# Fitting an antibody Fv to an acidic site on an acyl carrier protein

This site on the acyl carrier protein from Enterocloster mixes carboxylates, which are costly to strip of water, with small hydrophobic patches on helices. A binder has to cover the greasy surface while finding partners for the acids beside it.

Target: MRDNVFEKVADILRDVLDAPELPVTEDMTMEDVEDWDSVAQMTIMSALESEFKIELSLDKIVAMTSVRSIVDAVMNMKE

Starting Fv: VH: QVQLVQSGAEVKKPGESVKVSCKASGYTFEYHEIHWVRQAPGQGLEWMGWILLALDMTQYNEKFKGRVTITADKSTSTAYMELSSLRSEDTAVYYCARMRNTKAYWGQGTTVTVSS VL: DIQMTQSPSSLSASVGDRVTITCKASQNVGNLLAWYQQKPGKAPKLLISSASTLQSGVPSRFSGSGSGTDFTLTISSLQPEDFATYFCQQLYLLPTTFGQGTKVEIK

Backbone model:
Amino acid sequence: MRDNVFEKVADILRDVLDAPELPVTEDMTMEDVEDWDSVAQMTIMSALESEFKIELSLDKIVAMTSVRSIVDAVMNMKE
Amino acid sequence: QVQLVQSGAEVKKPGESVKVSCKASGYTFEYHEIHWVRQAPGQGLEWMGWILLALDMTQYNEKFKGRVTITADKSTSTAYMELSSLRSEDTAVYYCARMRNTKAYWGQGTTVTVSS
Amino acid sequence: DIQMTQSPSSLSASVGDRVTITCKASQNVGNLLAWYQQKPGKAPKLLISSASTLQSGVPSRFSGSGSGTDFTLTISSLQPEDFATYFCQQLYLLPTTFGQGTKVEIK
């Protein structure tokens, strides 16, 4: 369940950040990837909402700055 | 194999409008922004504006004073740029581009000639 | 708007020559600077991003350096396919702006 969410999140990141070979890890943050800026973050959040059929509040979006925090937030909202 | 394929050349008269299309393929269209850039004969490149497709947000270069409109159709993966109230100095090659800090992909360009 | 000033506006060189093109920004743009190559009738081609990062498929004879306001593109040994016009672009602020171009011609 978590592994499936992680892989979908990783695929979204690779696509939005235009980095098909990006070695995504749970510890990866916005500081680690040059193209992961505020504009990319807004697109990532929109893609997550569409993929997982969830609605992300502004305060969750602000806190979702690492792969781990993104996966945790998605897992939490699906339960 | 990201591709941006633009519509063909246009010849227009002053005061008319032109609408250039840019069909994207090889990637998830709504995950990337589309920019429009023009180049007059013998001159440099000039940014016209962009659309952030995920949020349907646009931003324009104020130089064009509301003459430019950028839209997109997500169902056909096609972006459009419309330039109104054409003048002879609008004669240029118009490019669509998918660009970020580390990557860029350009359409082949659309020549627009404005003459009486 | 941030002005980008290139030097020289044109140059003549022979195959094998070392070519250096400079780009000056009117304000600090960090490393958010790209270099493009453009041949007549063709769209611009990205060579270097982030001031110094060589794009995939671009020959290693191309290199970029600099940060802040002063940037340099170097071609270490000019080849026949390198005769083109080169542009810098700042991506720090919108509108994103380009240098006027440097035309590299056959001597």

Numbering is sequential along each chain; binder residues carry VH or VL, and unprefixed residues are the target's. However plausible, the structures and binding effects here are computed predictions, not measurements.

Initially, CDR-H1 lies against D15, V16 and A47, and CDR-H2 against the helical V39, M42 and T43. CDR-H3 meets the loop acids D18, E34 and D35.

## VH W50G, L52Y and L55I

The interface after these CDR-H2 substitutions is plausibly less stable than at the start. VH Y52 and VH I55 keep the leucines' contacts with V39 and M42, but glycine gives up the tryptophan's packing against V39. That loss may outweigh a new salt bridge from VH R100 to D37, though the substitutions cannot be separated.

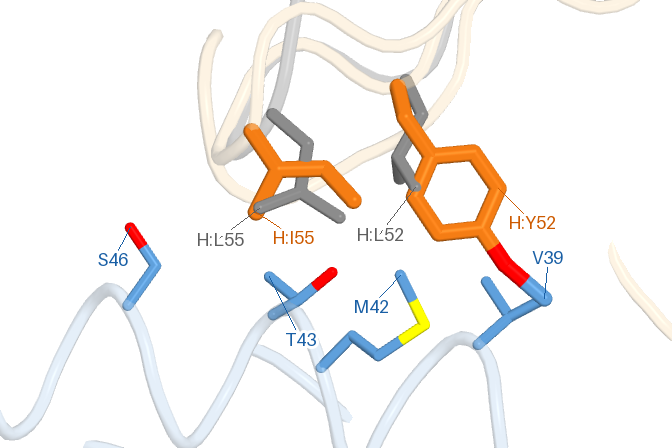
VH L52Y and L55I beside V39, M42 and T43, with old side chains gray, new ones orange and target residues blue. Each close-up shows one of several predicted models, with close polar atoms joined by dashes; only those that persist from model to model count as bonds in the text.

## VH E33P

VH E33P makes for a better predicted binder and becomes the current lead. Neither side chain touches the target steadily. Nearby, VH Y31 gains T43 and VH H32 gains a hydrogen bond to the D15 side chain, while CDR-H2 loosens against V39 and T43. Removing a negative charge near an acidic target may help, as may stiffening CDR-H1.

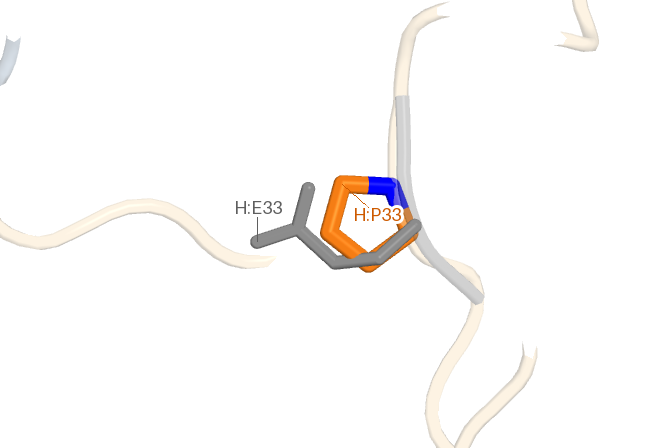
VH E33P, with no target residue close enough to draw.

## VH Y31M

Compared with the current lead, VH Y31M is predicted to reduce affinity. The CDR-H1 tyrosine spans D15, V16, T43 and A47, whereas methionine keeps only T43 and A47. A slim, flexible chain apparently cannot bridge these helical surfaces as the ring does.

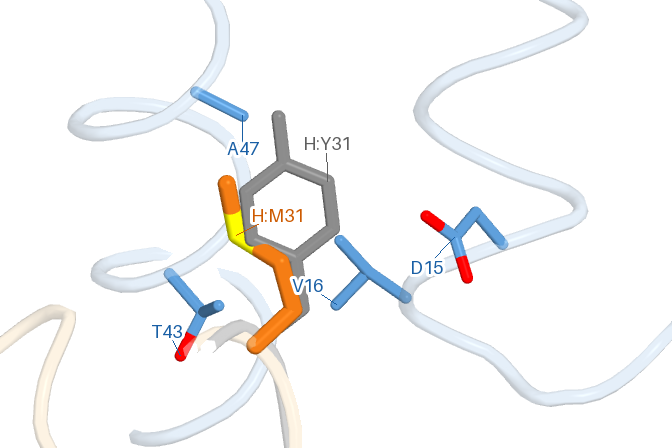
VH Y31M among D15, V16, T43 and A47.

## VH L55G, T102N and Y105S

This candidate likely ranks far below the current lead. Glycine abandons M42 and only grazes S46. In CDR-H3, asparagine keeps a hydrogen bond to D35 but loses threonine's packing and backbone bond, and serine drops a faint contact with D18. Loosening both loops could explain the large decline, despite a new salt bridge from VH K103 to D18.

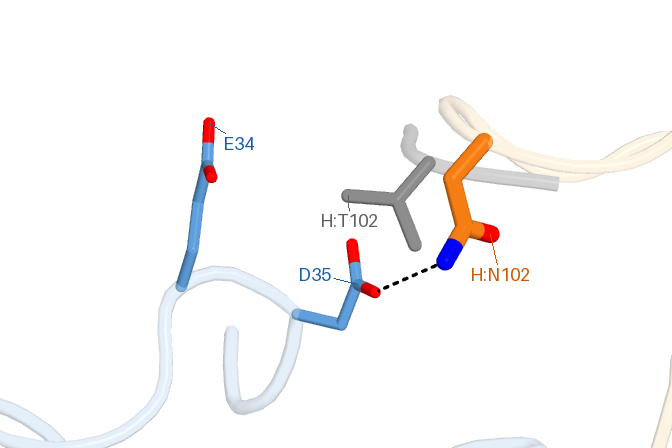
VH T102N beside E34 and D35.

## VH T102N

Alone, VH T102N compromises predicted affinity, though less severely. Asparagine still touches and hydrogen-bonds to D35, but the E34 packing goes, as do the bonds from the VH 101 and 102 backbone to D35. The β-branched threonine may hold the loop in the shape that presents those backbone groups.

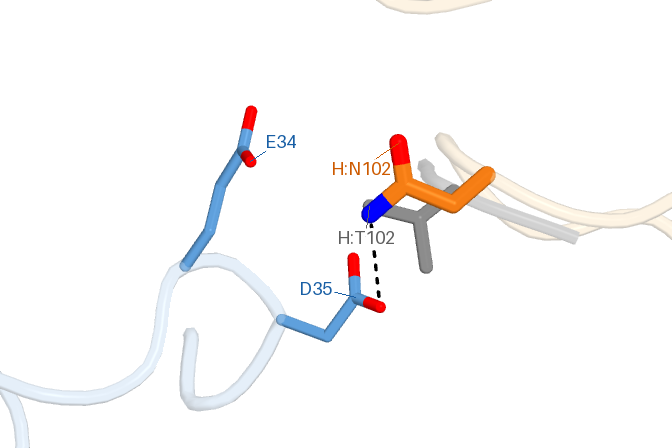
The lone VH T102N substitution at E34 and D35.

## VH L52W, R100D and T102Y

The interface here is plausibly far less stable, and no reliable bound arrangement emerges. In the current lead, VH L52 brushes V39 and T43, VH R100 bonds to the V16 backbone, and VH T102 fits against E34 and D35. Added bulk and reversed charge are both suspects.

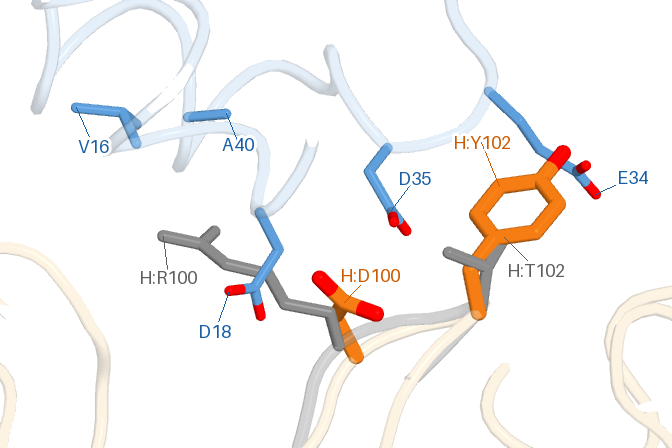
VH T102Y and R100D laid onto the current lead's pose, near V16, D18, E34 and D35.

## VH Y31N, R98L and N101R

These substitutions make for a far worse predicted binder, whose placement is too uncertain to assign contacts. They remove the bridging ring and the VH R98 salt bridge to D18, and change a residue whose backbone bonds to D35. The blame cannot be divided among them.

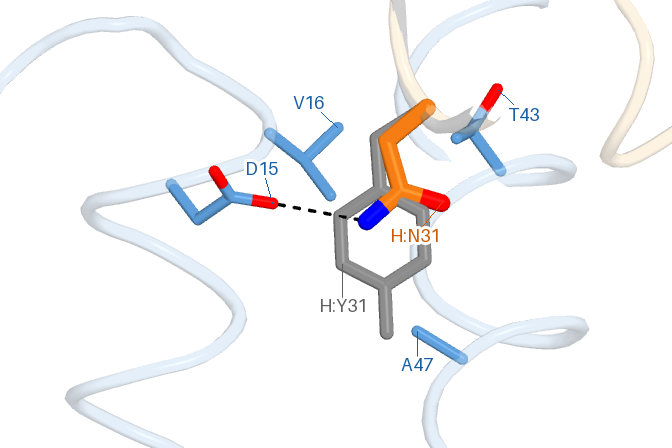
VH Y31N near D15, V16, T43 and A47.

## VH Y31D

VH Y31D is predicted to reduce affinity sharply, leaving no dependable model of the complex. Aspartate lacks the ring that covers V16, T43 and A47, and would put a carboxylate beside D15. Lost packing and repulsion probably compound each other.

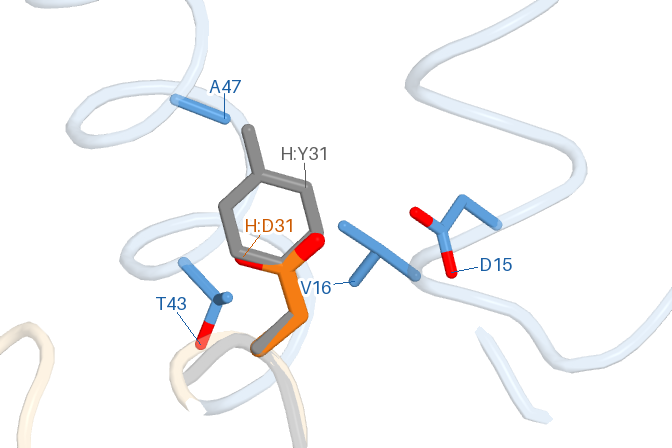
VH Y31D superimposed on the current lead's pose, with D15, V16, T43 and A47.

## VH R100D

With VH R100D, the binder likely ranks far below the current lead, and its docking is unresolved. Arginine donates a hydrogen bond to the V16 backbone; aspartate cannot, and would add negative charge near D18 and D35. This reversal alone could account for the earlier combination containing it.

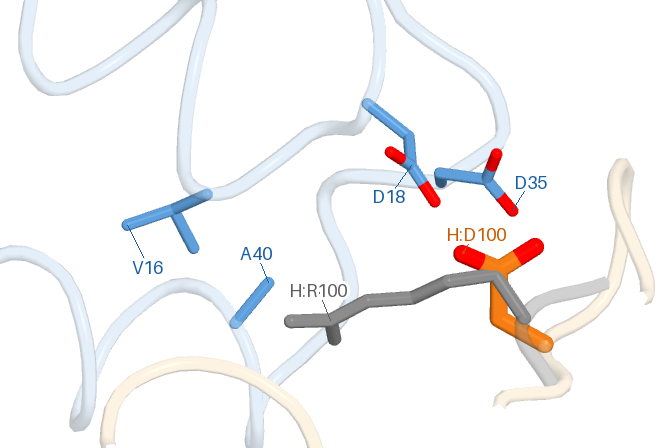
VH R100D laid onto the current lead's pose, near V16, D18 and D35.

## VH H32K, R100F and K103N

This set severely compromises expected affinity and yields no trustworthy pose. The original side chains hydrogen-bond to the target backbone at D15, V16 and D18, respectively. Such bonds demand precise geometry, which a new positive charge at VH 32 presumably cannot make up for.

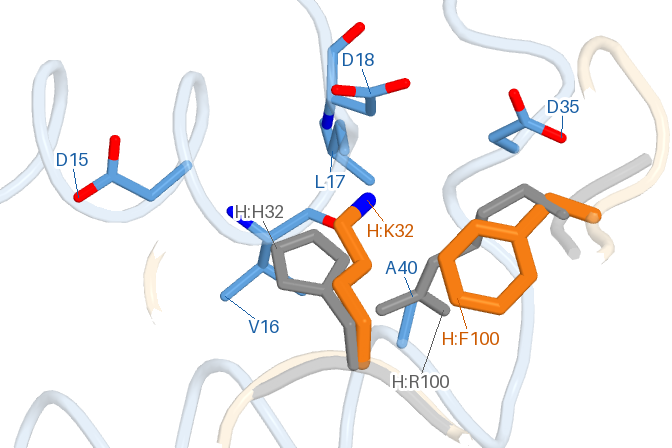
VH H32K and R100F near D15, V16, D18 and D35.

## VH Y31N

After VH Y31N alone, the interface is plausibly much less stable. Asparagine hydrogen-bonds to D15 and touches V16 and T43, but misses A47, and the VH T102 backbone lets go of D35. As with methionine and aspartate, the ring's broad coverage seems hard to replace.

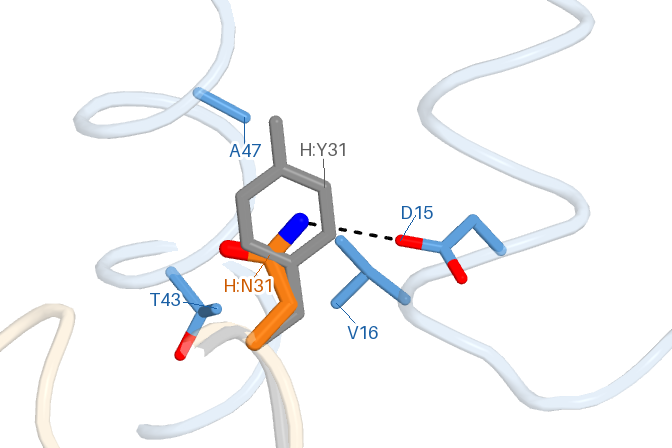
The lone VH Y31N substitution among D15, V16, T43 and A47.

## VH L55F and N101D with VL S50R

This combination makes for a much worse computed binder, with no settled position on the target. In the current lead, VH L55 rests on M42, the VH N101 backbone bonds to D35, and VL S50 in CDR-L2 bonds to E34. Aspartate may be repelled by the acidic loop, or the larger side chains may crowd it.

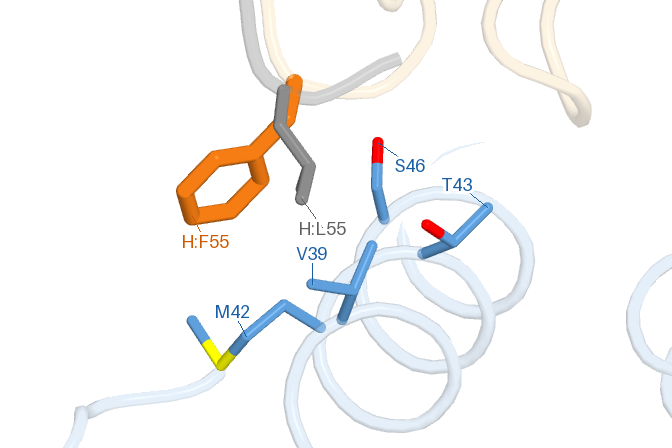
VH L55F near V39, M42, T43 and S46.

## VH T28Q, Y31R and N101D

Relative to the current lead, these substitutions are predicted to reduce affinity greatly, and their contacts cannot be read reliably. They replace the threonine that bonds to D15, remove the tyrosine ring and introduce an acid near D35. Any of these could contribute.

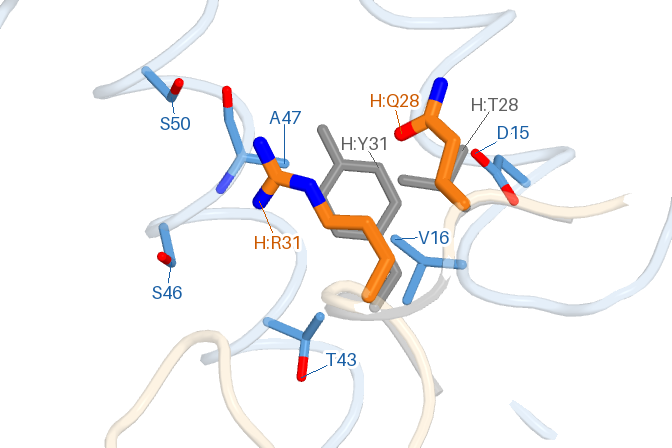
VH Y31R and T28Q overlaid on the current lead's pose, near D15, V16, T43 and A47.

## VH T28N, L55F and R98Y

This candidate likely falls far below the current lead, and no credible complex forms in the model. The replaced residues supply a hydrogen bond to D15, packing on M42 and a salt bridge to D18. Tyrosine cannot reproduce that ion pair, but its share of the loss is unknown.

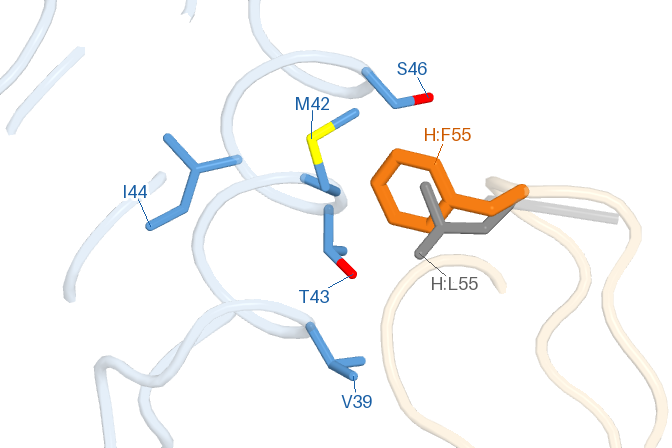
VH L55F laid onto the current lead's pose, beside V39, M42, T43 and S46.

## VH H32S

VH H32S compromises modelled affinity. Histidine bonds to the backbone and side chain of D15 and leans on V16 and D18; serine, probably too short, makes no lasting contact. VH T28 also releases D15, and VH K103 trades the D18 backbone for a salt bridge to D35, apparently without making good the loss.

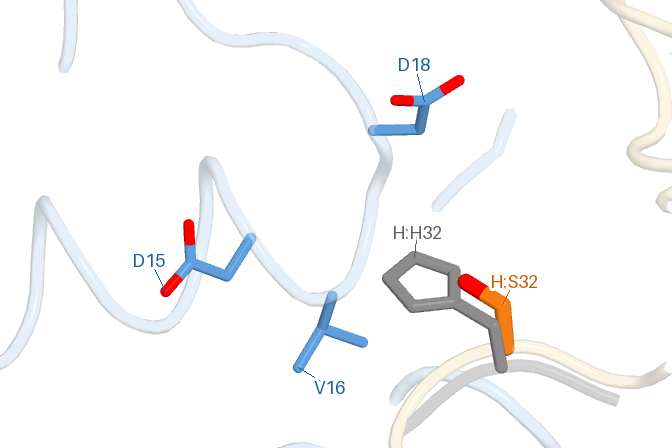
VH H32S beside D15, V16 and D18.

## VH A54I and N101R with VL L93S

The interface after these substitutions is plausibly more stable, and the candidate becomes the current lead. Where VH A54 offers a backbone hydrogen bond to S46, isoleucine packs across T43, S46 and A47, while VH Y31 gives up T43. VH R101 keeps its backbone bond to D35, and adds a salt bridge to D37 and a hydrogen bond to the E34 backbone. VL 93, in CDR-L3, has no steady contact before or after. Hydrophobic bulk on the helix and a cation at the acidic loop both make chemical sense, but neither is tested alone, and VH N101R also appears in a much poorer candidate.

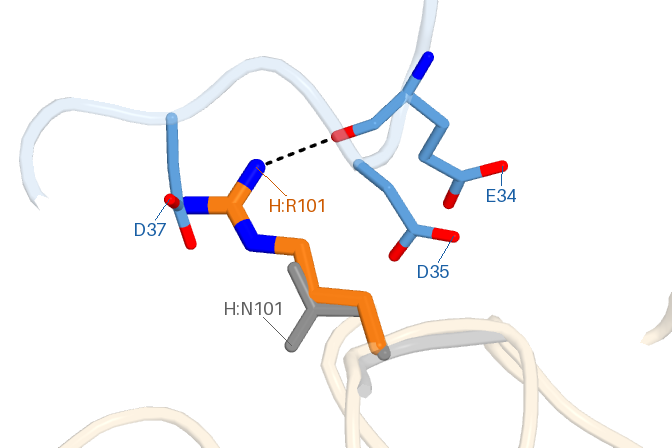
VH N101R beside E34, D35 and D37.

## The resulting design

The best design carries VH E33P, A54I and N101R with VL L93S, and is predicted to bind far better than the start, with a confidently modelled interface.

Final Fv: VH: QVQLVQSGAEVKKPGESVKVSCKASGYTFEYHPIHWVRQAPGQGLEWMGWILLILDMTQYNEKFKGRVTITADKSTSTAYMELSSLRSEDTAVYYCARMRRTKAYWGQGTTVTVSS VL: DIQMTQSPSSLSASVGDRVTITCKASQNVGNLLAWYQQKPGKAPKLLISSASTLQSGVPSRFSGSGSGTDFTLTISSLQPEDFATYFCQQLYSLPTTFGQGTKVEIK

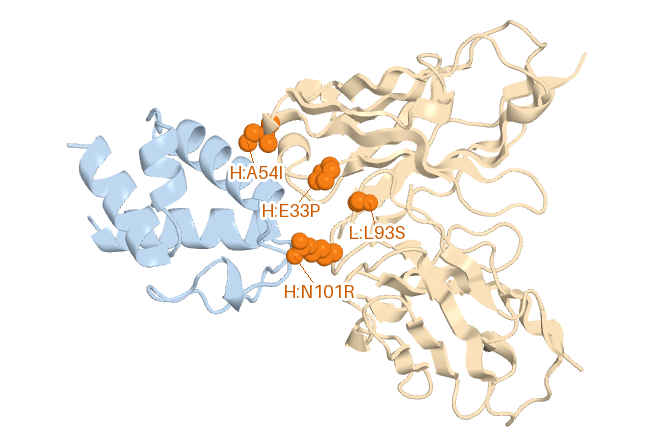
The final complex, with the target pale blue, the binder pale orange and the substituted side chains as orange spheres.

## What the target wants

The predictions favor a broad aromatic ring at VH 31, histidine at VH 32 against D15, arginine at VH 100 against the V16 backbone, and threonine at VH 102 against E34 and D35. They also prefer proline to glutamate at VH 33. Single substitutions support each of these choices.

With less certainty, they favor aliphatic side chains at VH 54 and 55 along the helix, tryptophan at VH 50, and cations at VH 98, 101 and 103 facing the acidic loops. Small hydroxyl residues at VH 28 and VL 50 supply hydrogen bonds to D15 and E34.

They argue against adding carboxylates near the target's own and against shrinking the side chains that bridge its surfaces. A new hydrogen bond or salt bridge is not expected to help much if it comes at the cost of that fit.